How does an antibody grip a surface where oily and polar groups sit side by side? This site, on a WYL domain-containing protein from Bacteroidota, mixes aromatic and aliphatic side chains with serines and charged residues across helices, strands and loops. Covering the oily groups is generally favorable, but any polar group buried along with them gives up water and needs a new partner.

The target sequence, which may be one domain of the protein: MPFNKEASIRYMIIDSCLTDRYKPFPSIFDLMEKCEVRLGKQFSVSTIQKDIKAMKEDEELGYMAPIRYSRSEDGYYYADENYTIKKVPLNSDEIESLEFAAGIL

The starting binder, an antibody Fv: VH: QVQLQESGPGLVEPSGTLSLTCAVSGGSITDEDSLTWVRQTPGTGLEWIGEIFYDGKANYNPSLKSRVTISVDKSKNQFSLKLSSVIAADTAAYYCARFIFFELITFYWGQGTLVTVSS VL: DIQMTQSPSSLSASVGDRVSITCRASQNIYDLLNWYQQKPGKAPKLLINAATNLQSGVPSRVSGSGSGTDFTLTISSLQSEDFATYYCQQLKSTPFTFGQGTKVEIK

Predicted complex (target, then binder):
Amino acid sequence: MPFNKEASIRYMIIDSCLTDRYKPFPSIFDLMEKCEVRLGKQFSVSTIQKDIKAMKEDEELGYMAPIRYSRSEDGYYYADENYTIKKVPLNSDEIESLEFAAGIL
Amino acid sequence: QVQLQESGPGLVEPSGTLSLTCAVSGGSITDEDSLTWVRQTPGTGLEWIGEIFYDGKANYNPSLKSRVTISVDKSKNQFSLKLSSVIAADTAAYYCARFIFFELITFYWGQGTLVTVSS
Amino acid sequence: DIQMTQSPSSLSASVGDRVSITCRASQNIYDLLNWYQQKPGKAPKLLINAATNLQSGVPSRVSGSGSGTDFTLTISSLQSEDFATYYCQQLKSTPFTFGQGTKVEIK
């Protein structure tokens, strides 16, 4: 069974929320809800916060995403408004995650 | 390292205004912070009063909203509480606090100060 | 407002006992719940944030569990320094309400 495939899908979902110009500053609840709808299971606040930390800081993932948090907007944003993880080349684990999400087991 | 310290008068007359200041040291107030007031009595326990953000927006407990104002002074790295028309039931220990959401909902408390409403 | 119902209001136990304190939220708060210890004359001390995350310097005999509406703080082997009052607080939505407290007395 592939490991980290679900997390890689969550990273793509989080990125889609952070790049949505019509709904800026997605809250932790917005991120959790979108992940639940697309993956069919609930995720904790801690899980989503760890995903965000990995997108920001995990050198092995390589995103180094400029994610910040605004307390008054109660939401997350990219400090670089043109940023997306889609511009970062896919690694072999990300390719496997996309293949898994496409149902190629 | 960020430290919070309450100050202000410990005695307030009925119908007067309770006024407290929280000094923040060891770091600056940022837009990632919520600056919060909480009070405690033996009879009513812990009660969240309200919060203010760096941009001056505030949220108040509906039970106190008509009498409470929280403000921030960025140049002094301070925030304040005013509670008007006080009564004996407002006698409490008052705490300032710092709420940090992105650190897994962390809540850092000041030392607290007792305020007594009495003639 | 989200109501937090904490029980028991007090308990007496001996050193070495396992004790459990519960909080029930009036609606789903996910894992957005903190636990505090308070000793007389002191501010509350954060023990556990986000239902299960143990704060630095807190002994491993202290643990938190639960999500949704039902939450538990457990002290697996009570020590004399655990004599205190314990509170839960929800952080889902303002006002960030507290449980009413549980006083732990050591026999």
């Amino acid at each position: 069974m592939p490991f980290n495939k679900e997390a890689s899908i969550r990273y793509m979902i989080i990125d889609s929320c952070l790049t949505d110009r019509y709904k800026p500053f997605p809250s932790i609840f917005d991120l959790m809800e979108k992940c639940e709808v697309r993956l069919g299971k609930q995720f904790s606040v801690s899980t989503i916060q760890k995903d965000i930390k990995a997108m920001k800081e995990d050198e092995e993932l390589g995103y180094m995403a400029p994610i910040r948090y605004s307390r008054s907007e109660d939401g997350y944003y990219y400090a670089d408004e043109n940023y997306t993880i889609k511009k970062v080349p896919l690694n072999s684990d990300e390719i496997e995650s996309l293949e898994f999400a496409a149902g190629i087991l | 390292q960020v430290q919070l310290q309450e100050s202000g008068p410990g005695l307030v007359e009925p119908s007067g205004t309770l006024s407290l200041t929280c000094a923040v040291s060891g770091g600056s107030i940022t837009d990632e912070d919520s600056l919060t007031w909480v009070r405690q009595t033996p009879g009513t326990g812990l009660e969240w009063i309200g919060e203010i953000f760096y941009d001056g927006k505030a949220n108040y407990n509906p039970s106190l909203k008509s009498r409470v104002t929280i403000s921030v002074d960025k140049s002094k790295n301070q925030f304040s509480l005013k509670l008007s028309s006080v009564i004996a039931a407002d006698t409490a220990a008052y705490y300032c606090a710092r709420f940090i959401f992105f650190e897994l909902i962390t809540f850092y408390w000041g030392q607290g100060t007792l305020v007594t409403v009495s003639s | 407002d989200i109501q937090m119902t904490q029980s028991p209001s007090s308990l007496s136990a001996s050193v070495g006992d396992r004790v459990s304190i519960t909080c029930r939220a009036s609606q789903n708060i996910y894992d957005l719940l903190n636990w505090y210890q308070q000793k007389p004359g002191k501010a509350p001390k954060l023990l556990i944030n986000a239902a299960t995350n143990l704060q630095s310097g807190v002994p491993s005999r202290v643990s938190g569990s639960g999500s949704g509406t039902d939450f538990t703080l457990t002290i697996s082997s009570l020590q004399s320094e655990d004599f205190a009052t314990y509170y839960c607080q929800q952080l889902k939505s303002t006002p960030f309400t507290f449980g009413q407290g549980t006083k732990v007395e050591i026999k």

Binder residues carry the label VH or VL, and all others belong to the target. Numbering runs sequentially along each chain, without an antibody scheme. Every complex here is a computed model and every binding outcome a prediction drawn from it, with nothing measured. Each step makes a change to the template, the best design so far.

What happens when an acid in CDR-H1 is shortened by one carbon, with VH E32D?

Result: Computed binding stays about level. The glutamate forms a salt bridge with target R68, whereas the aspartate rests against Y69, and VH S34 loses its contact with R71. The salt bridge therefore seems dispensable, or the new contact makes up for it. The template stays as it is.

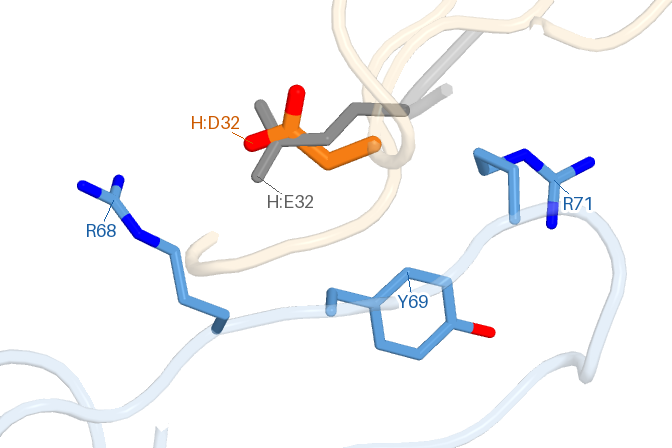
VH E32D, with the old side chain in gray, the new one in orange and target residues R68, Y69 and R71 in blue. Throughout, dashed lines are the polar contacts of just the one model drawn; the text goes by what most predictions agree on, which may be fewer bonds.

What does a large aromatic ring do one position earlier, in VH D31W?

Result: Predicted affinity falls sharply. VH D31 makes a backbone-to-backbone hydrogen bond with target R71, and with tryptophan the binder cannot be placed reliably. Tryptophan has the same backbone groups, so its bulk or the lost charge may be unsettling the loop. The change is dropped.

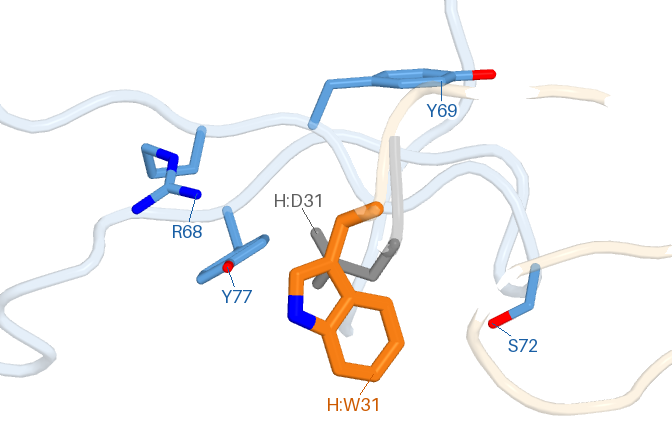
VH D31W, with the variant laid onto the earlier design's pose, near target R68, Y69, S72 and Y77.

How does the binder respond to VL F96D, which trades a ring in CDR-L3 for an acid?

Result: Computed binding goes far down. The phenylalanine only grazes target R71, yet the aspartate variant yields no dependable complex. So slight a contact does not explain the loss. This position commonly lies where VH meets VL, and the ring may support the binding loops from beneath. It stays in the template.

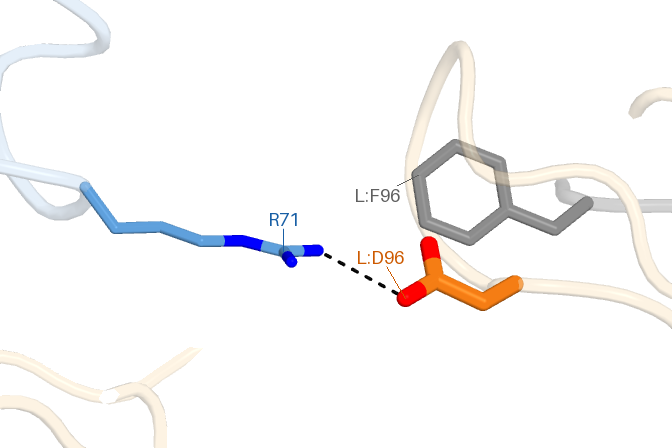
VL F96D beside target R71.

What comes of adding one hydroxyl in CDR-H3, with VH F99Y?

Result: Predicted affinity hardly moves. The phenylalanine lies against target R71, while the tyrosine finds no lasting contact. VH S34 also leaves R71, and VH F101 loses both its contact with I28 and its backbone hydrogen bond to Q49. These losses do not account for the even outcome. The template is unchanged.

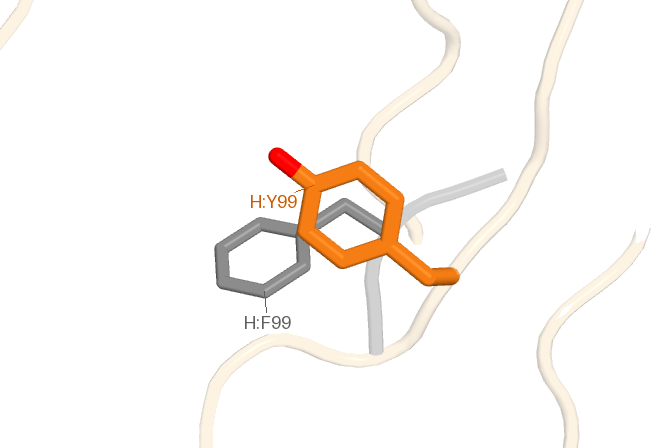
VH F99Y, with the old binder laid onto the new pose and no target residue close enough to draw.

Turning to CDR-L1, what is the effect of VL D31H?

Result: There is a steep fall in predicted affinity. The aspartate touches target V45 and hydrogen-bonds to its backbone and to S46, while the histidine variant has no trustworthy placement. A small carboxylate suits the exposed backbone NH groups near the start of a helix, and a larger, mostly neutral ring probably cannot do that job. Aspartate is retained.

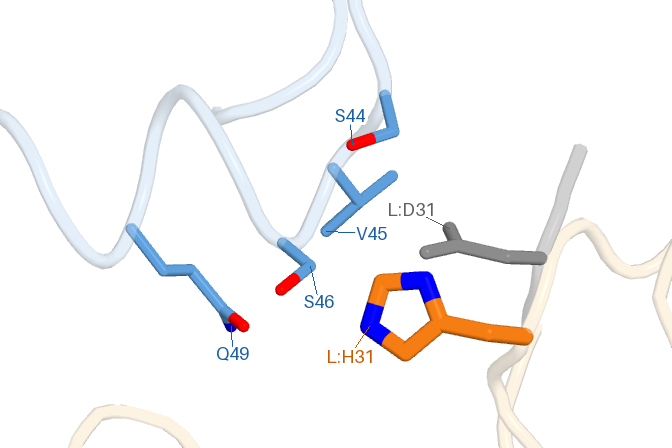
VL D31H with target S44, V45, S46 and Q49.

And if the neighboring leucine is trimmed to a methyl group, in VL L32A?

Result: Computed binding goes up. Leucine touches target F29 and V45, and alanine keeps only F29. Meanwhile VL D31 gains contact with S44, and VH D55 loses its hydrogen bond to S72. The smaller residue plausibly lets CDR-L1 settle more closely against the target. VL L32A enters the template.

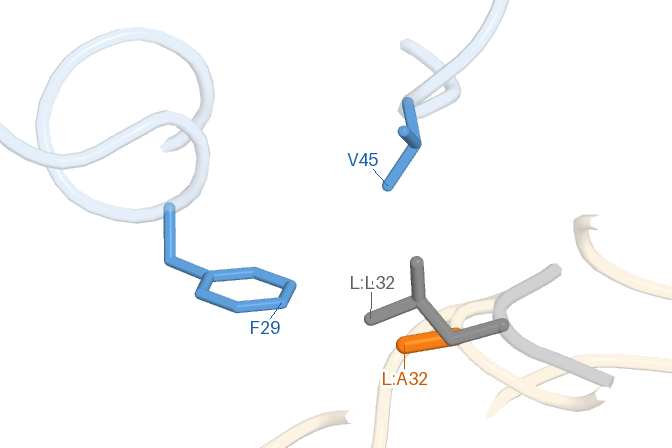
VL L32A next to target F29 and V45.

What follows when VL K92F replaces a charged chain in CDR-L3 with a ring?

Result: Predicted affinity falls. Both side chains lie against target F29, so the ring finds no new partner. Elsewhere, VH D55 regains its bond to S72, VH L104 touches Q49 and VH E103 is no longer near the like charge of E57, but VL N53 loses a hydrogen bond to S46. These mixed shifts leave the cause unclear, though the position may prefer a flexible, positive side chain. Lysine stays.

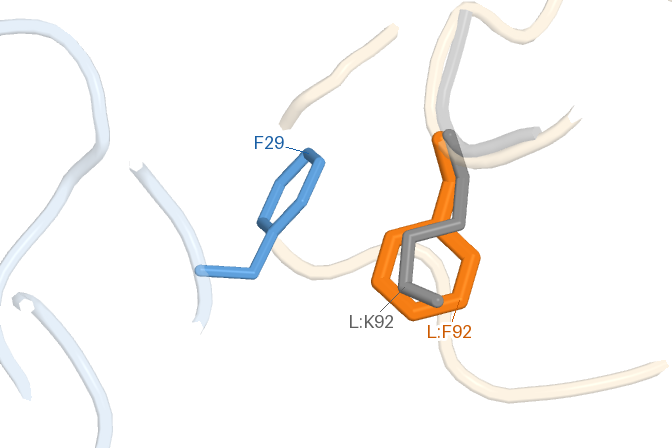
VL K92F beside target F29.

Back in CDR-H1, how does proline fare in VH E32P?

Result: Computed binding goes down heavily. Like the earlier aspartate, proline exchanges the salt bridge with target R68 for contact with Y69, and VH S34 leaves R71. This time the backbone bond between VH D31 and R71 also disappears, as does the contact of VH F102 with Y69. Since aspartate is tolerated, proline's constraint on the backbone is a likelier cause than the missing salt bridge. The template keeps glutamate.

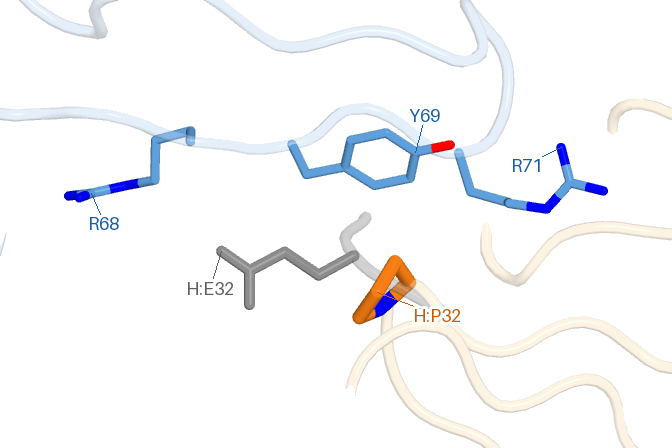
VH E32P with target R68, Y69 and R71.

What if a small residue in the same loop grows, as in VH S34W?

Result: Predicted affinity falls a long way. Serine sits against target R71, and with tryptophan the model settles on no convincing arrangement. There is probably too little room for an indole beside that arginine. The change is discarded.

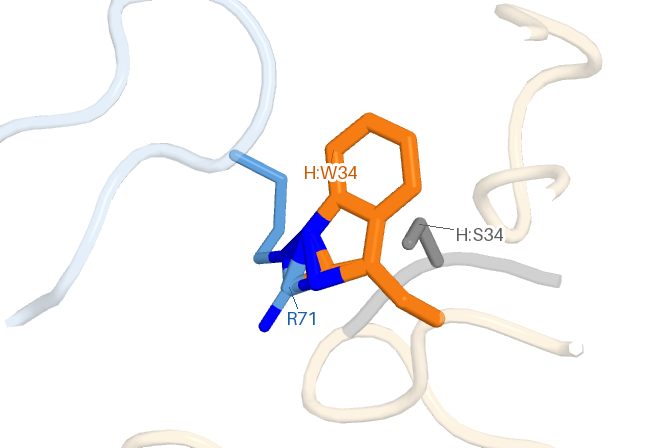
VH S34W beside target R71.

How does a branched aliphatic side chain compare with an aromatic one in CDR-L1, in VL Y30I?

Result: Computed binding drops steeply. Tyrosine covers target F29 and M32, whereas the isoleucine variant's position on the target is uncertain. A broad, flat ring suits both phenylalanine and methionine, which suggests that oiliness alone is not enough here. Tyrosine remains.

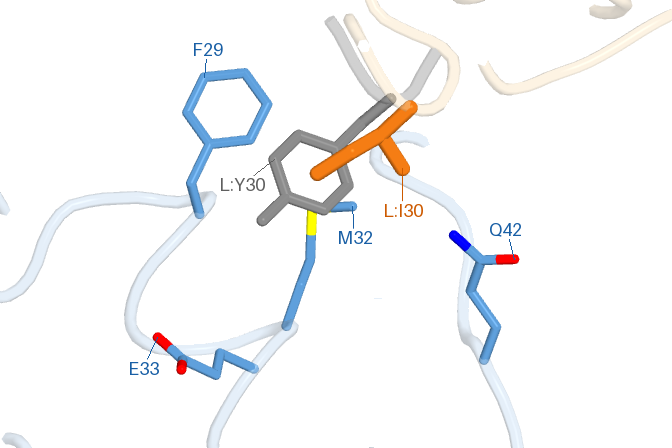
VL Y30I among target F29, M32, E33 and Q42.

What does a compact nonpolar residue do next door, in VL D31V?

Result: Predicted affinity falls by a wide margin. In the template, the aspartate touches target S44 and V45 and bonds to the V45 backbone. Valine gives no reliable complex, and the change is dropped. Its side chain is similar in size but cannot accept a hydrogen bond, so together with histidine it points to a need for the carboxylate.

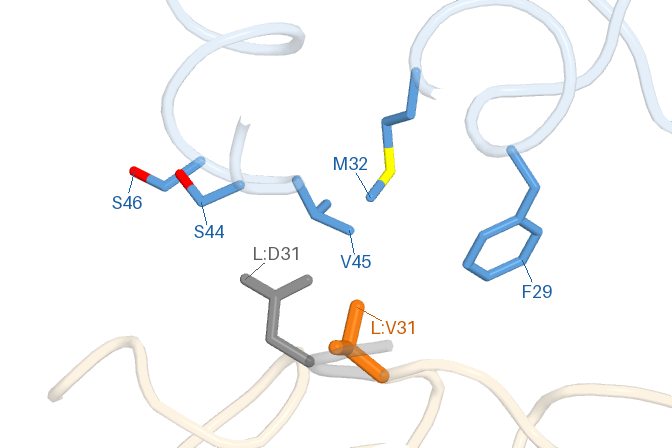
VL D31V with target F29, M32, S44, V45 and S46.

In CDR-H2, what happens when a ring gives way to a small polar residue, with VH F53T?

Result: Predicted affinity rises. Threonine touches target R71 and S72, just as phenylalanine does. Around it, VH D55 recovers its hydrogen bond to S72, and VH K57 now rests on S72 and bonds to its backbone. VH E103 is relieved of its closeness to E57, although VH F99 loses R71 and VH F101 loses I28. Removing the ring may let the polar groups of CDR-H2 reach this polar target loop. The template now carries VL L32A + VH F53T.

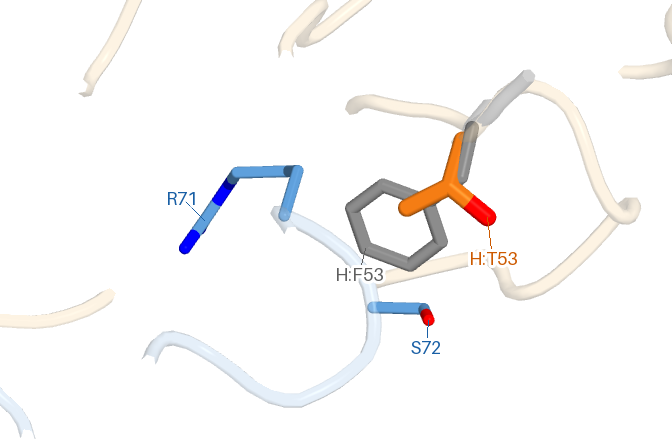
VH F53T against target R71 and S72.

What about keeping a charge in CDR-L1 while extending its reach, with VL D31E?

Result: Computed binding goes down. Aspartate in the current template bonds to the backbone of both target V45 and S46. Glutamate still touches S44 and V45 and keeps the V45 bond, but it loses the one to S46, and VH E103 again approaches E57. The loss is milder than with histidine or valine, suggesting that the acid matters most and its length refines the fit. Aspartate stays.

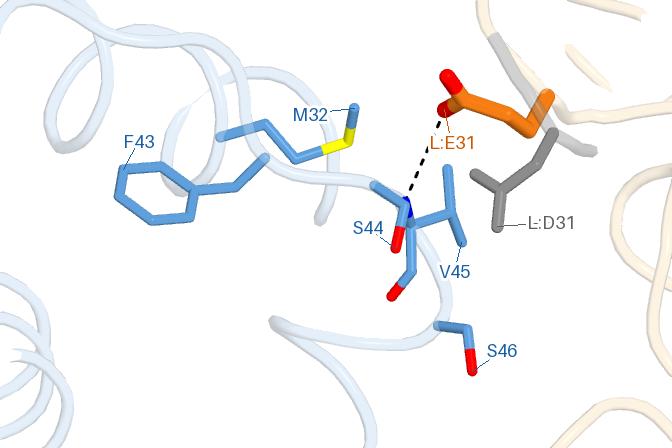
VL D31E with target M32, F43, S44, V45 and S46.

How does one positive side chain compare with another in CDR-L3, in VL K92R?

Result: Predicted affinity is essentially unchanged. Arginine leans on target F29 as lysine does, and no other contact shifts. Both offer a long, flexible stem with a charged tip, which may be what phenylalanine lacks here. The template keeps lysine.

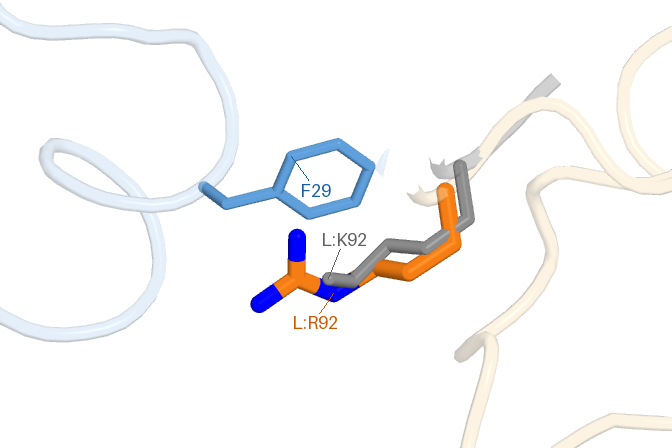
VL K92R next to target F29.

What is the effect of putting an acid in place of a CDR-H3 ring, with VH F102E?

Result: Computed binding goes up. Glutamate preserves the ring's contacts with target Y69 and Y76 and adds a hydrogen bond to Y76. VH F99 returns to R71, while VH F101 leaves R71 and regains I28 and its backbone bond to Q49. The hydrogen bonds from VH D55 to S72 and from VL N53 to S46 are lost. Glutamate seems to serve both aspects of tyrosine, with a carbon stem for the rings and a carboxylate for a hydroxyl. VH F102E joins the template.

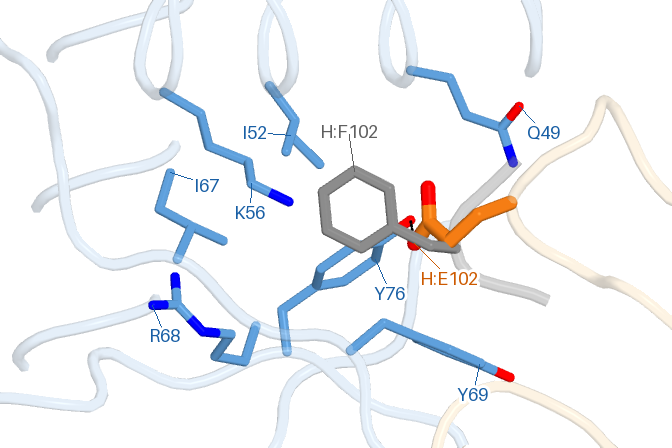
VH F102E among target residues including Q49, I52, K56, Y69 and Y76.

And when that acid is one carbon shorter, in VH E102D?

Result: Predicted affinity falls. Aspartate only brushes target Y76, without the hydrogen bond or the contact with Y69. VH F99 also leaves R71, and VH L104 leaves V45 and S46. Hydrogen bonds return from VH D55 to S72 and from VL D31 and VL N53 to S46, but they do not make up the difference. The charge is the same, so reach is the likely issue. Glutamate is kept.

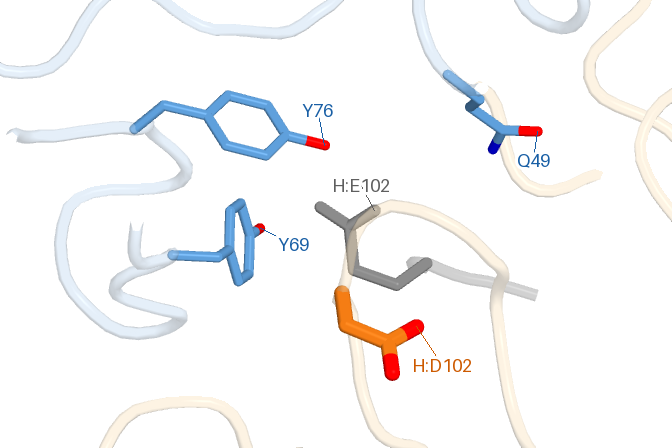
VH E102D with target Q49, Y69 and Y76.

How does VL K92R behave in the present template?

Result: Computed binding holds steady. Either side chain rests on target F29 with no shifts elsewhere, so the two again appear interchangeable. The template is left as it is.

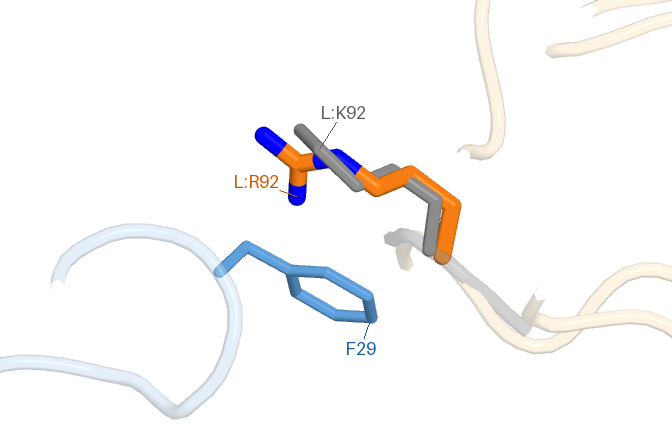
VL K92R alongside target F29.

The best design overall is VL L32A + VH F53T + VH F102E. Its predicted affinity is far above that of the starting binder, and its interface is modeled with confidence.

Its sequence: VH: QVQLQESGPGLVEPSGTLSLTCAVSGGSITDEDSLTWVRQTPGTGLEWIGEITYDGKANYNPSLKSRVTISVDKSKNQFSLKLSSVIAADTAAYYCARFIFEELITFYWGQGTLVTVSS VL: DIQMTQSPSSLSASVGDRVSITCRASQNIYDALNWYQQKPGKAPKLLINAATNLQSGVPSRVSGSGSGTDFTLTISSLQSEDFATYYCQQLKSTPFTFGQGTKVEIK

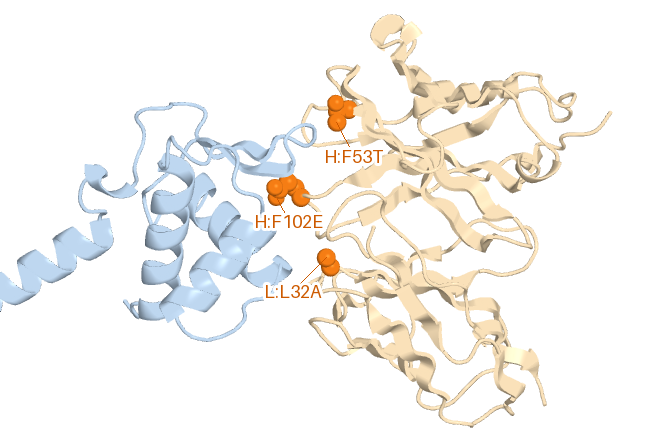
The whole final complex, with the target in pale blue, the binder in pale orange and the side chains that differ from the start as orange spheres.

So what does this target want from a binder? On its helices, the predictions favor an aromatic ring at VL 30 over F29 and M32, a small residue at VL 32, and lysine or arginine at VL 92 beside F29. At VL 31 they favor aspartate, which bonds to the V45 backbone and outperforms every replacement tried.

Around the target loop holding R71 and S72, they favor small side chains at VH 34 and VH 53. In the final model, R71 takes a backbone bond from VH D31, a salt bridge from VH E51 and contact from VH F99, while VH K57 bonds to the backbone of S72. CDR-H3 spans the strands and helices. VH F101 lies on I28, Y69 and Y76, VH L104 and VH I105 cover V45, and VH 102 does best as a glutamate, long enough to lie against both tyrosines and bond to Y76.

The predictions argue against tryptophan at VH 31 or VH 34, proline at VH 32, phenylalanine at VL 92, and trading the rings at VL 30 and VL 96 for isoleucine and aspartate, respectively. They also favor matching each acid's length to its partner: short at VL 31 and long at VH 102.